The starting design was a 71-residue minibinder set against an AMP-binding enzyme from Actinomycetes. Everything said here about structures and binding comes from computational prediction rather than measurement.

Target sequence: MVHLGRLDHQVKVRGYRVELGEIEAALRAHPGVVDAVVLAIPGDDGEVELVAACTGEVGDTDEVLTALSARLPAYMVPRTVAAFDLLPLNQNGKVDRKALGATLAGAVR

Starting design: SLSLEEAKRRLKEEFRRYRKYFPGISEEDFDRIIENPEAFIIFVAFHYEEASEEMRRLMRMILAAYRRLRQ

The binder's third helix lay across a hydrophobic patch formed by the target's strand residues Leu39, Ile41, Val51 and Phe84 and helical residues Leu100 and Leu104. Its second helix rested against target Leu104 and Ala105, while its fourth reached target Pro42, Asp44 and Glu49. Each variant carried one or two swaps in the binder and was compared with the baseline, the best design up to that point.

The first variant changed Phe43 to Glu and Ala45 to Lys, and it came out far behind in the prediction. Both sat in the third helix, where Phe43 had grazed target Leu104 and Ala45 had rested on target Leu39. The variant could not be placed on the target with confidence. Charges probably suited this oily surface poorly, though either swap could have been responsible.

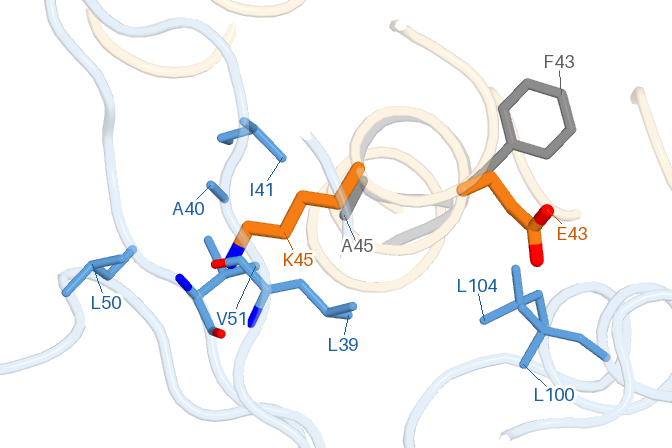
Ala45 to Lys and Phe43 to Glu, laid onto the earlier pose, with old side chains gray, new ones orange and target residues, including Leu39 and Leu104, blue. Each close-up shows one of several predicted models, with close polar atoms joined by dashes; the discussion ignores those that don't recur across predictions.

With Gly24 to Asp and Phe46 to Val, predicted affinity rose, and this variant became the baseline. In a binder loop, Asp24 lay against target Lys98, which glycine had only brushed. Val46 gave up the ring's contacts with target Leu39 and Val95, but packed against target Arg97 and Leu100 and kept a backbone hydrogen bond to that arginine. The gain could have come from the acid near a lysine, the more compact side chain, or both.

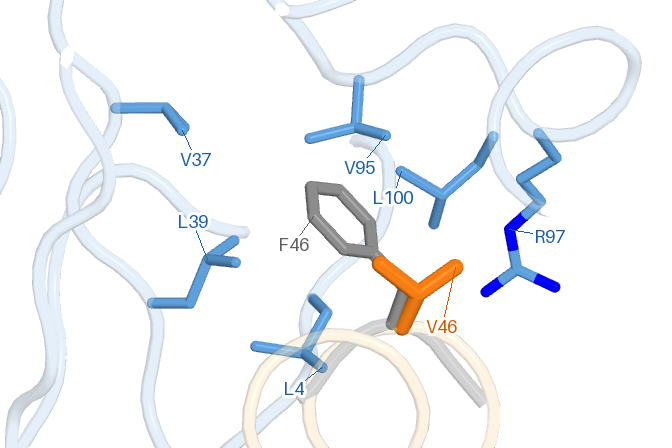
Phe46 to Val, with target Leu39, Val95, Arg97 and Leu100.

Swapping Ile42 to Leu and Leu63 to Ala lowered computed binding. Leu42 still met target Phe84, Leu100 and Leu104, but no longer reached target Leu39 or Ala53. In the fourth helix, Ala63 lost the leucine's hold on target Ile41 and Pro42, and binder Arg67 also lost its hydrogen bond to the backbone of that proline. Thinner packing at both sites was a plausible cause.

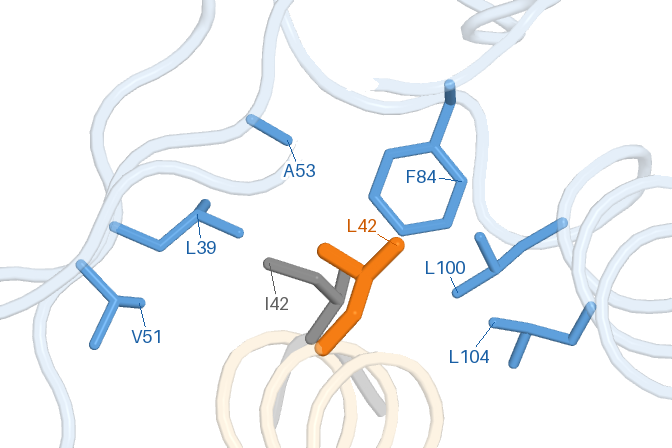
Ile42 to Leu, with target Leu39, Ala53, Phe84, Leu100 and Leu104.

A variant combining Ile41 to Glu with Val46 to Ile outperformed the baseline in silico, and both swaps were kept. Binder Glu41 preserved the packing on target Ile41 and Val51 and added a hydrogen bond to target Thr80. Glutamate can do both, since its carboxylate sits at the end of a nonpolar stalk. Ile46, one carbon larger than valine, reached target Val95 while retaining the earlier contacts. Either gain might have mattered.

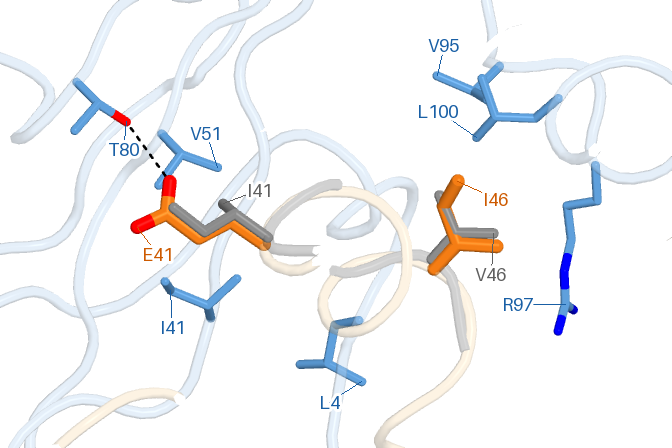
Val46 to Ile and Ile41 to Glu, with target Ile41, Val51, Thr80, Val95, Arg97 and Leu100.

Predicted affinity fell when Arg32 was changed to Phe and Asn36 to Asp. Phe32, in the second helix, removed a like-charge pairing with target Arg109 and packed against it instead, and both positions still touched target Val108. These local changes did not explain the decline. Farther away, however, binder Ile46 lost target Val95, and binder Glu50 lost its salt bridge to target Arg97.

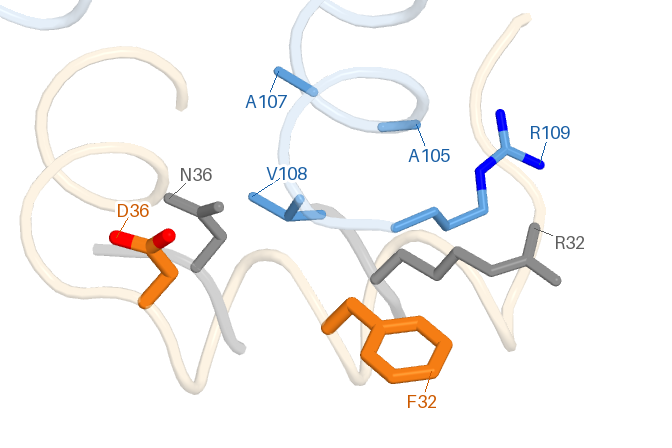
Arg32 to Phe and Asn36 to Asp, with target Val108 and Arg109.

The pairing of Glu50 to Phe with Arg67 to His underperformed by a wide margin in silico. Phe50 could not replace the salt bridge to target Arg97 and made only glancing contact with it. Arg67 had formed salt bridges to target Asp44 and Glu49 and a hydrogen bond to the backbone of target Pro42, whereas His67 merely leaned on target Arg79. Losing charge pairs in two separate places probably accounted for the drop.

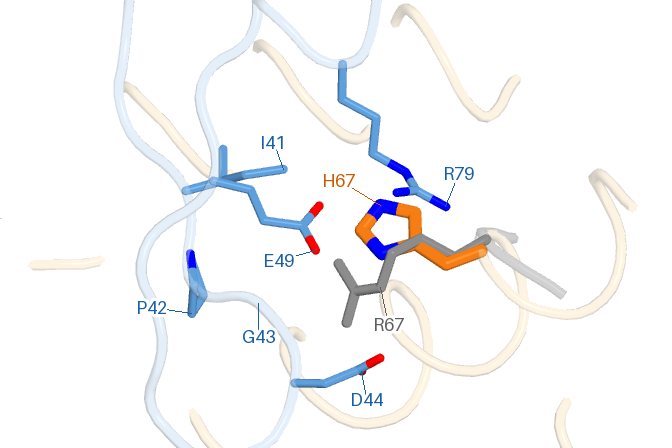
Arg67 to His, with target Pro42, Asp44, Glu49 and Arg79.

Changing the binder's Glu49 to Ala by itself sent computed binding down. Neither side chain made persistent contact with the target in this comparison, so direct contacts offered no explanation. Binder Arg67 did end up near the like-charged target Arg79, which may have contributed.

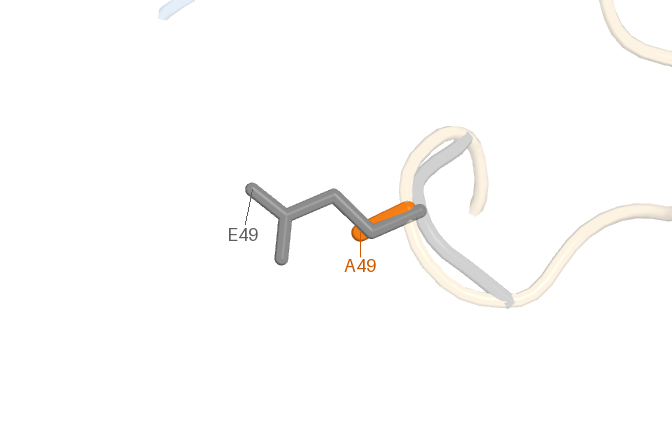
Binder Glu49 to Ala, with no target residue near enough to be drawn.

Returning Ile46 to Phe put the design behind in the prediction. The ring touched target Val95 and Leu100, but the packing and backbone hydrogen bond with target Arg97 were gone. Phenylalanine had made that bond in the starting design, so it did not rule the bond out. Still, this single swap suggested that a branched aliphatic side chain fitted the site better.

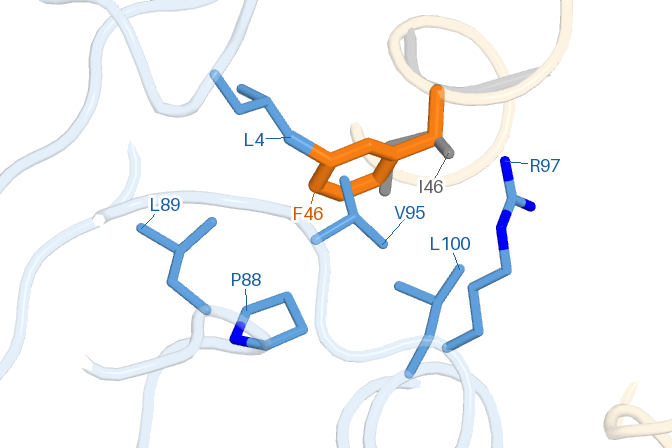
Ile46 to Phe, with target Val95, Arg97 and Leu100.

Trimming Ala45 to Gly put the design ahead in the prediction, making it the new baseline. Alanine had pressed on target Leu39, while glycine only skimmed target Leu39, Ala40 and Ile41. Its neighbours gained, as binder Ile42 now packed on target Ala53 and binder Val44 on target Ile41. Glycine usually destabilizes a helix, but removing the methyl group may have let this one settle closer to the target's strand.

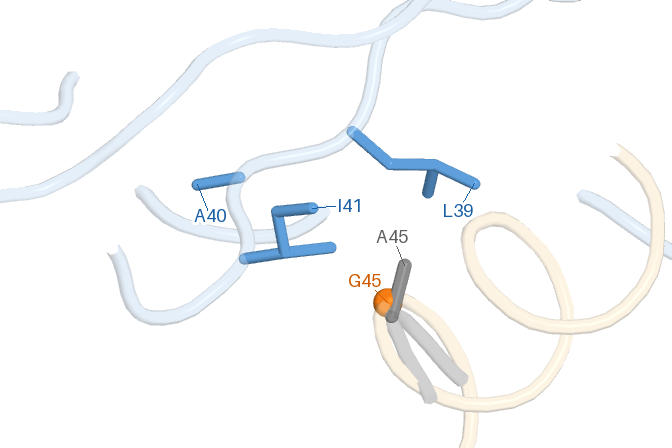
Ala45 to Gly, with target Leu39, Ala40 and Ile41.

For Ile46 to Tyr together with Glu49 to Ile, predicted affinity fell sharply. Tyr46 kept contact with target Leu39, Val95 and Leu100 but lost both the packing and the backbone hydrogen bond with target Arg97. Binder position 49 had no lasting target contact before or after. The result echoed the phenylalanine swap, although the loss of the glutamate could also have played a part.

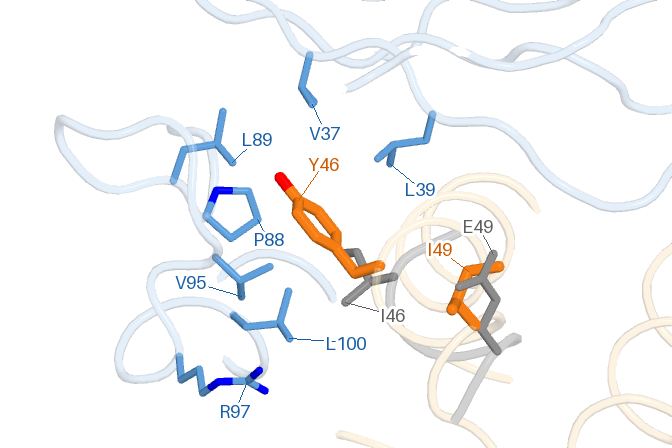
Ile46 to Tyr and Glu49 to Ile, with target Leu39, Val95, Arg97 and Leu100.

The single swap of Ala39 to Asp drove computed binding far down. The alanine, early in the third helix, had sat against target Leu104, and with aspartate no reliable binding arrangement emerged. A carboxylate facing that hydrophobic surface would probably have had to shed water without finding a partner.

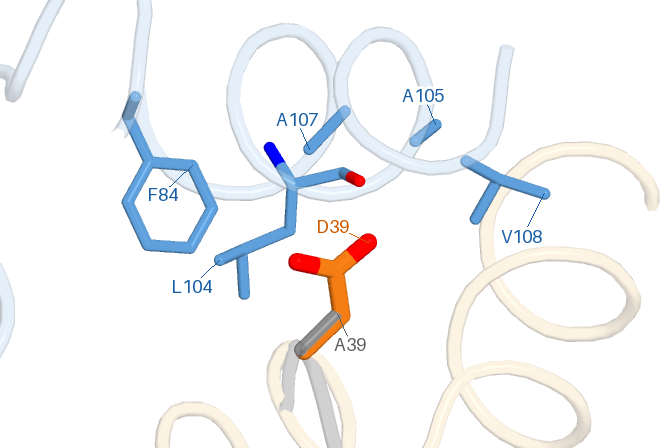
Ala39 to Asp, laid onto the earlier pose, with target Phe84, Leu104 and Ala107.

Tested alone, Arg67 to His underperformed in silico. The salt bridges to target Asp44 and Glu49 disappeared, along with the hydrogen bond to the Pro42 backbone and the packing on Gly43. Histidine only brushed target Asp44 and Arg79. Being shorter and mostly uncharged, it appeared unable to span this acidic site as arginine had.

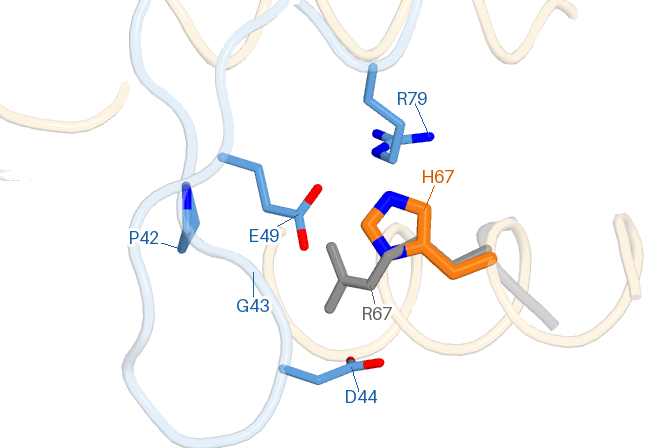
Arg67 to His, with target Pro42, Gly43, Asp44, Glu49 and Arg79.

A variant carrying Val44 to Ala and Glu50 to Ala came out behind in the prediction. Val44 had covered target Ile41 and Pro42, but alanine scarcely reached the isoleucine. Ala50 gave up the salt bridge to target Arg97 and found nothing in its place. Hydrophobic packing and a charge pair were lost together, so their costs could not be separated.

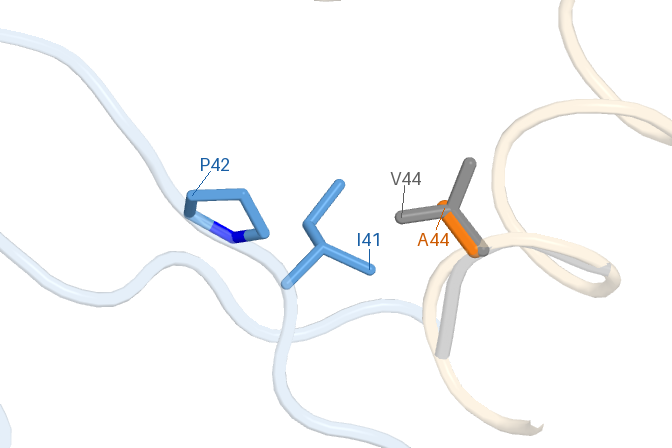
Val44 to Ala, with target Ile41 and Pro42.

Changing the binder's Glu41 to Ala and Glu49 to Ala left predicted affinity about level, and the baseline was retained. Ala41 still touched target Val51 but lost target Ile41 and the hydrogen bond to target Thr80. It also removed an acid from the vicinity of the target's own Glu49, which may have offset those losses. Binder position 49 again stayed clear of the target, and the contacts did not show why its swap had been costly alone but tolerated here.

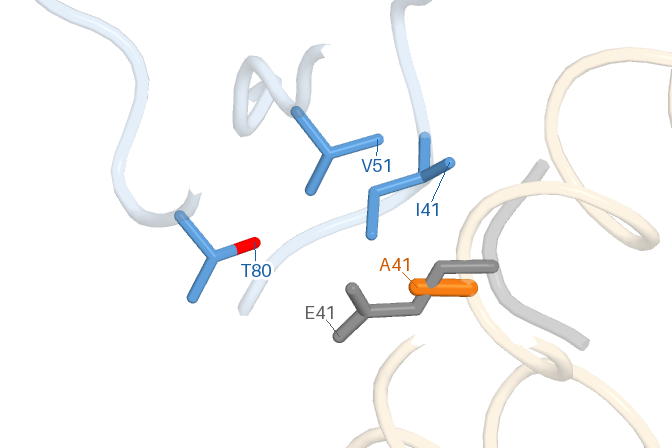
Glu41 to Ala, with target Ile41, Val51 and Thr80.

With Gly45 to Glu, the design underperformed badly in silico. Glycine had lain lightly along target Leu39, Ala40 and Ile41, and the glutamate variant yielded no trustworthy pose. Lysine here had accompanied a similar result, and even alanine had trailed glycine, which pointed to a site with almost no room for a side chain.

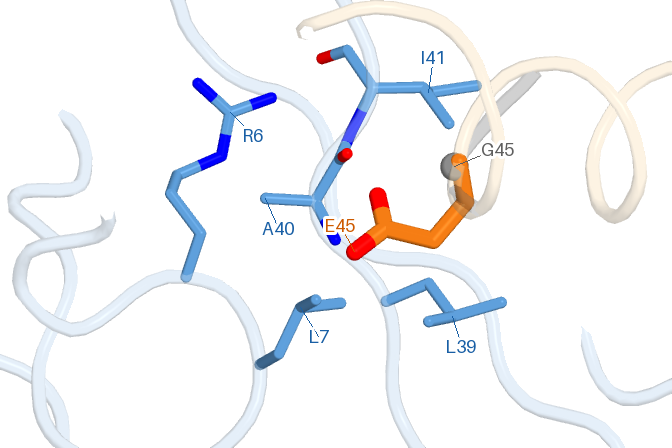
Gly45 to Glu, laid onto the earlier pose, with target Leu39, Ala40 and Ile41.

Computed binding went down with Ile33 to Val and Val44 to Ile. In the second helix, Val33 kept contact with target Leu104 and added target Ala105. Ile44, although larger than valine, held on to target Ile41 but lost Pro42. That proline contact had also vanished with alanine, hinting that valine was the better fit, though neither swap at position 44 was tested alone.

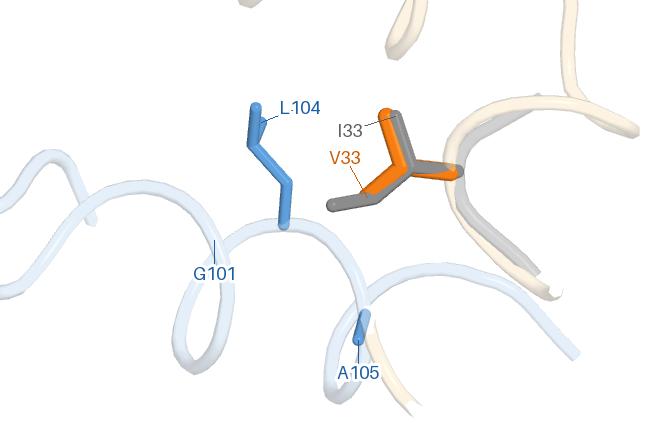
Ile33 to Val, with target Gly101, Leu104 and Ala105.

Next came Glu38 to Ala with Ala39 to Leu, which raised predicted affinity and became the baseline. Ala38 had only a faint contact with target Ala82, where glutamate had packed. Binder Leu39 extended beyond target Leu104 to reach Phe84 and Ala107 as well. Nearby, binder Asp24 shifted from target Lys98 to Gly101 and Ala102. Fuller hydrophobic packing at position 39 was a likely benefit, consistent with the aspartate result, but the two swaps shared the credit.

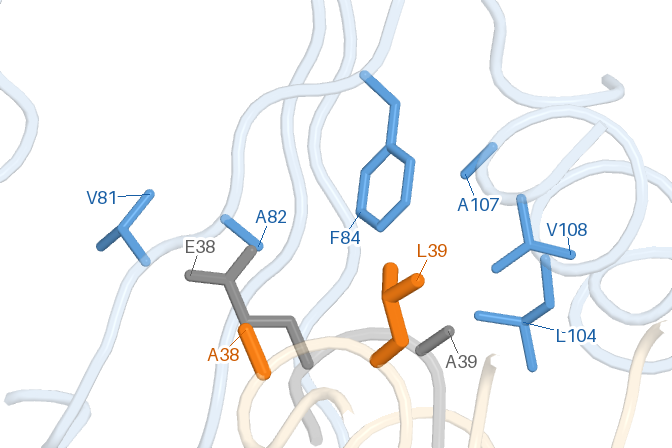
Ala39 to Leu and Glu38 to Ala, with target Ala82, Phe84, Leu104 and Ala107.

The combination of Leu63 to Phe and Arg67 to His came out far behind in the prediction. Phe63 left target Pro42 and spread over target Ile41, Glu49, Val51 and Arg79. His67 formed a hydrogen bond to target Arg79 but gave up the arginine's salt bridges and its bond to the Pro42 backbone. Binder Glu41 and Ile42 also changed their packing, suggesting that the ring had displaced its neighbours. The new contacts apparently did not compensate.

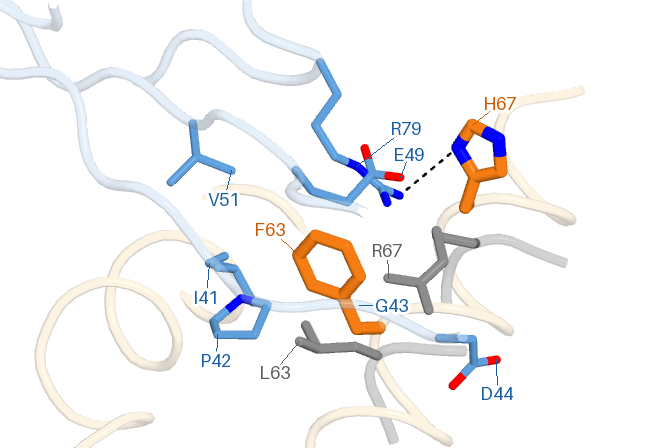
Arg67 to His and Leu63 to Phe, with target Ile41, Pro42, Asp44, Glu49, Val51 and Arg79.

The best design overall carried Gly24 to Asp, Glu38 to Ala, Ala39 to Leu, Ile41 to Glu, Ala45 to Gly and Phe46 to Ile. It came out far ahead of the start in the prediction, and its interface was modelled with confidence.

Final design: SLSLEEAKRRLKEEFRRYRKYFPDISEEDFDRIIENPALFEIFVGIHYEEASEEMRRLMRMILAAYRRLRQ

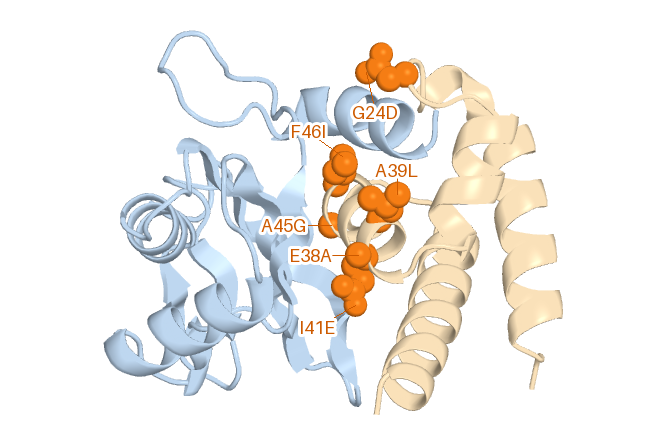
The whole final complex, with the target pale blue, the binder pale orange and side chains that differ from the start as orange spheres.

Taken together, the predictions favored a binder whose third helix fitted closely onto the target's hydrophobic patch. Binder Leu39 and Ile42 covered target Phe84 and Leu104, and an isoleucine at binder position 46 met target Leu100. Position 45 did best as glycine, facing the target's strand. Binder Val44 and Leu63 supplied moderately sized aliphatic side chains against target Ile41 and Pro42.

Around this core, the predictions favored complementary charges. The clearest case was a long, positive side chain at binder position 67, where arginine paired with target Asp44 and Glu49. An acid at binder position 50 also seemed useful, pairing with target Arg97 in earlier baselines and Lys98 in the final model. In that model, binder Glu41 reached target Arg79 and Thr80, and binder Glu49 reached target Arg6, although replacing both with alanine had earlier made little difference. The predictions argued against an acid at binder position 39, a large or charged side chain at 45, an aromatic ring at 46 and histidine in place of Arg67.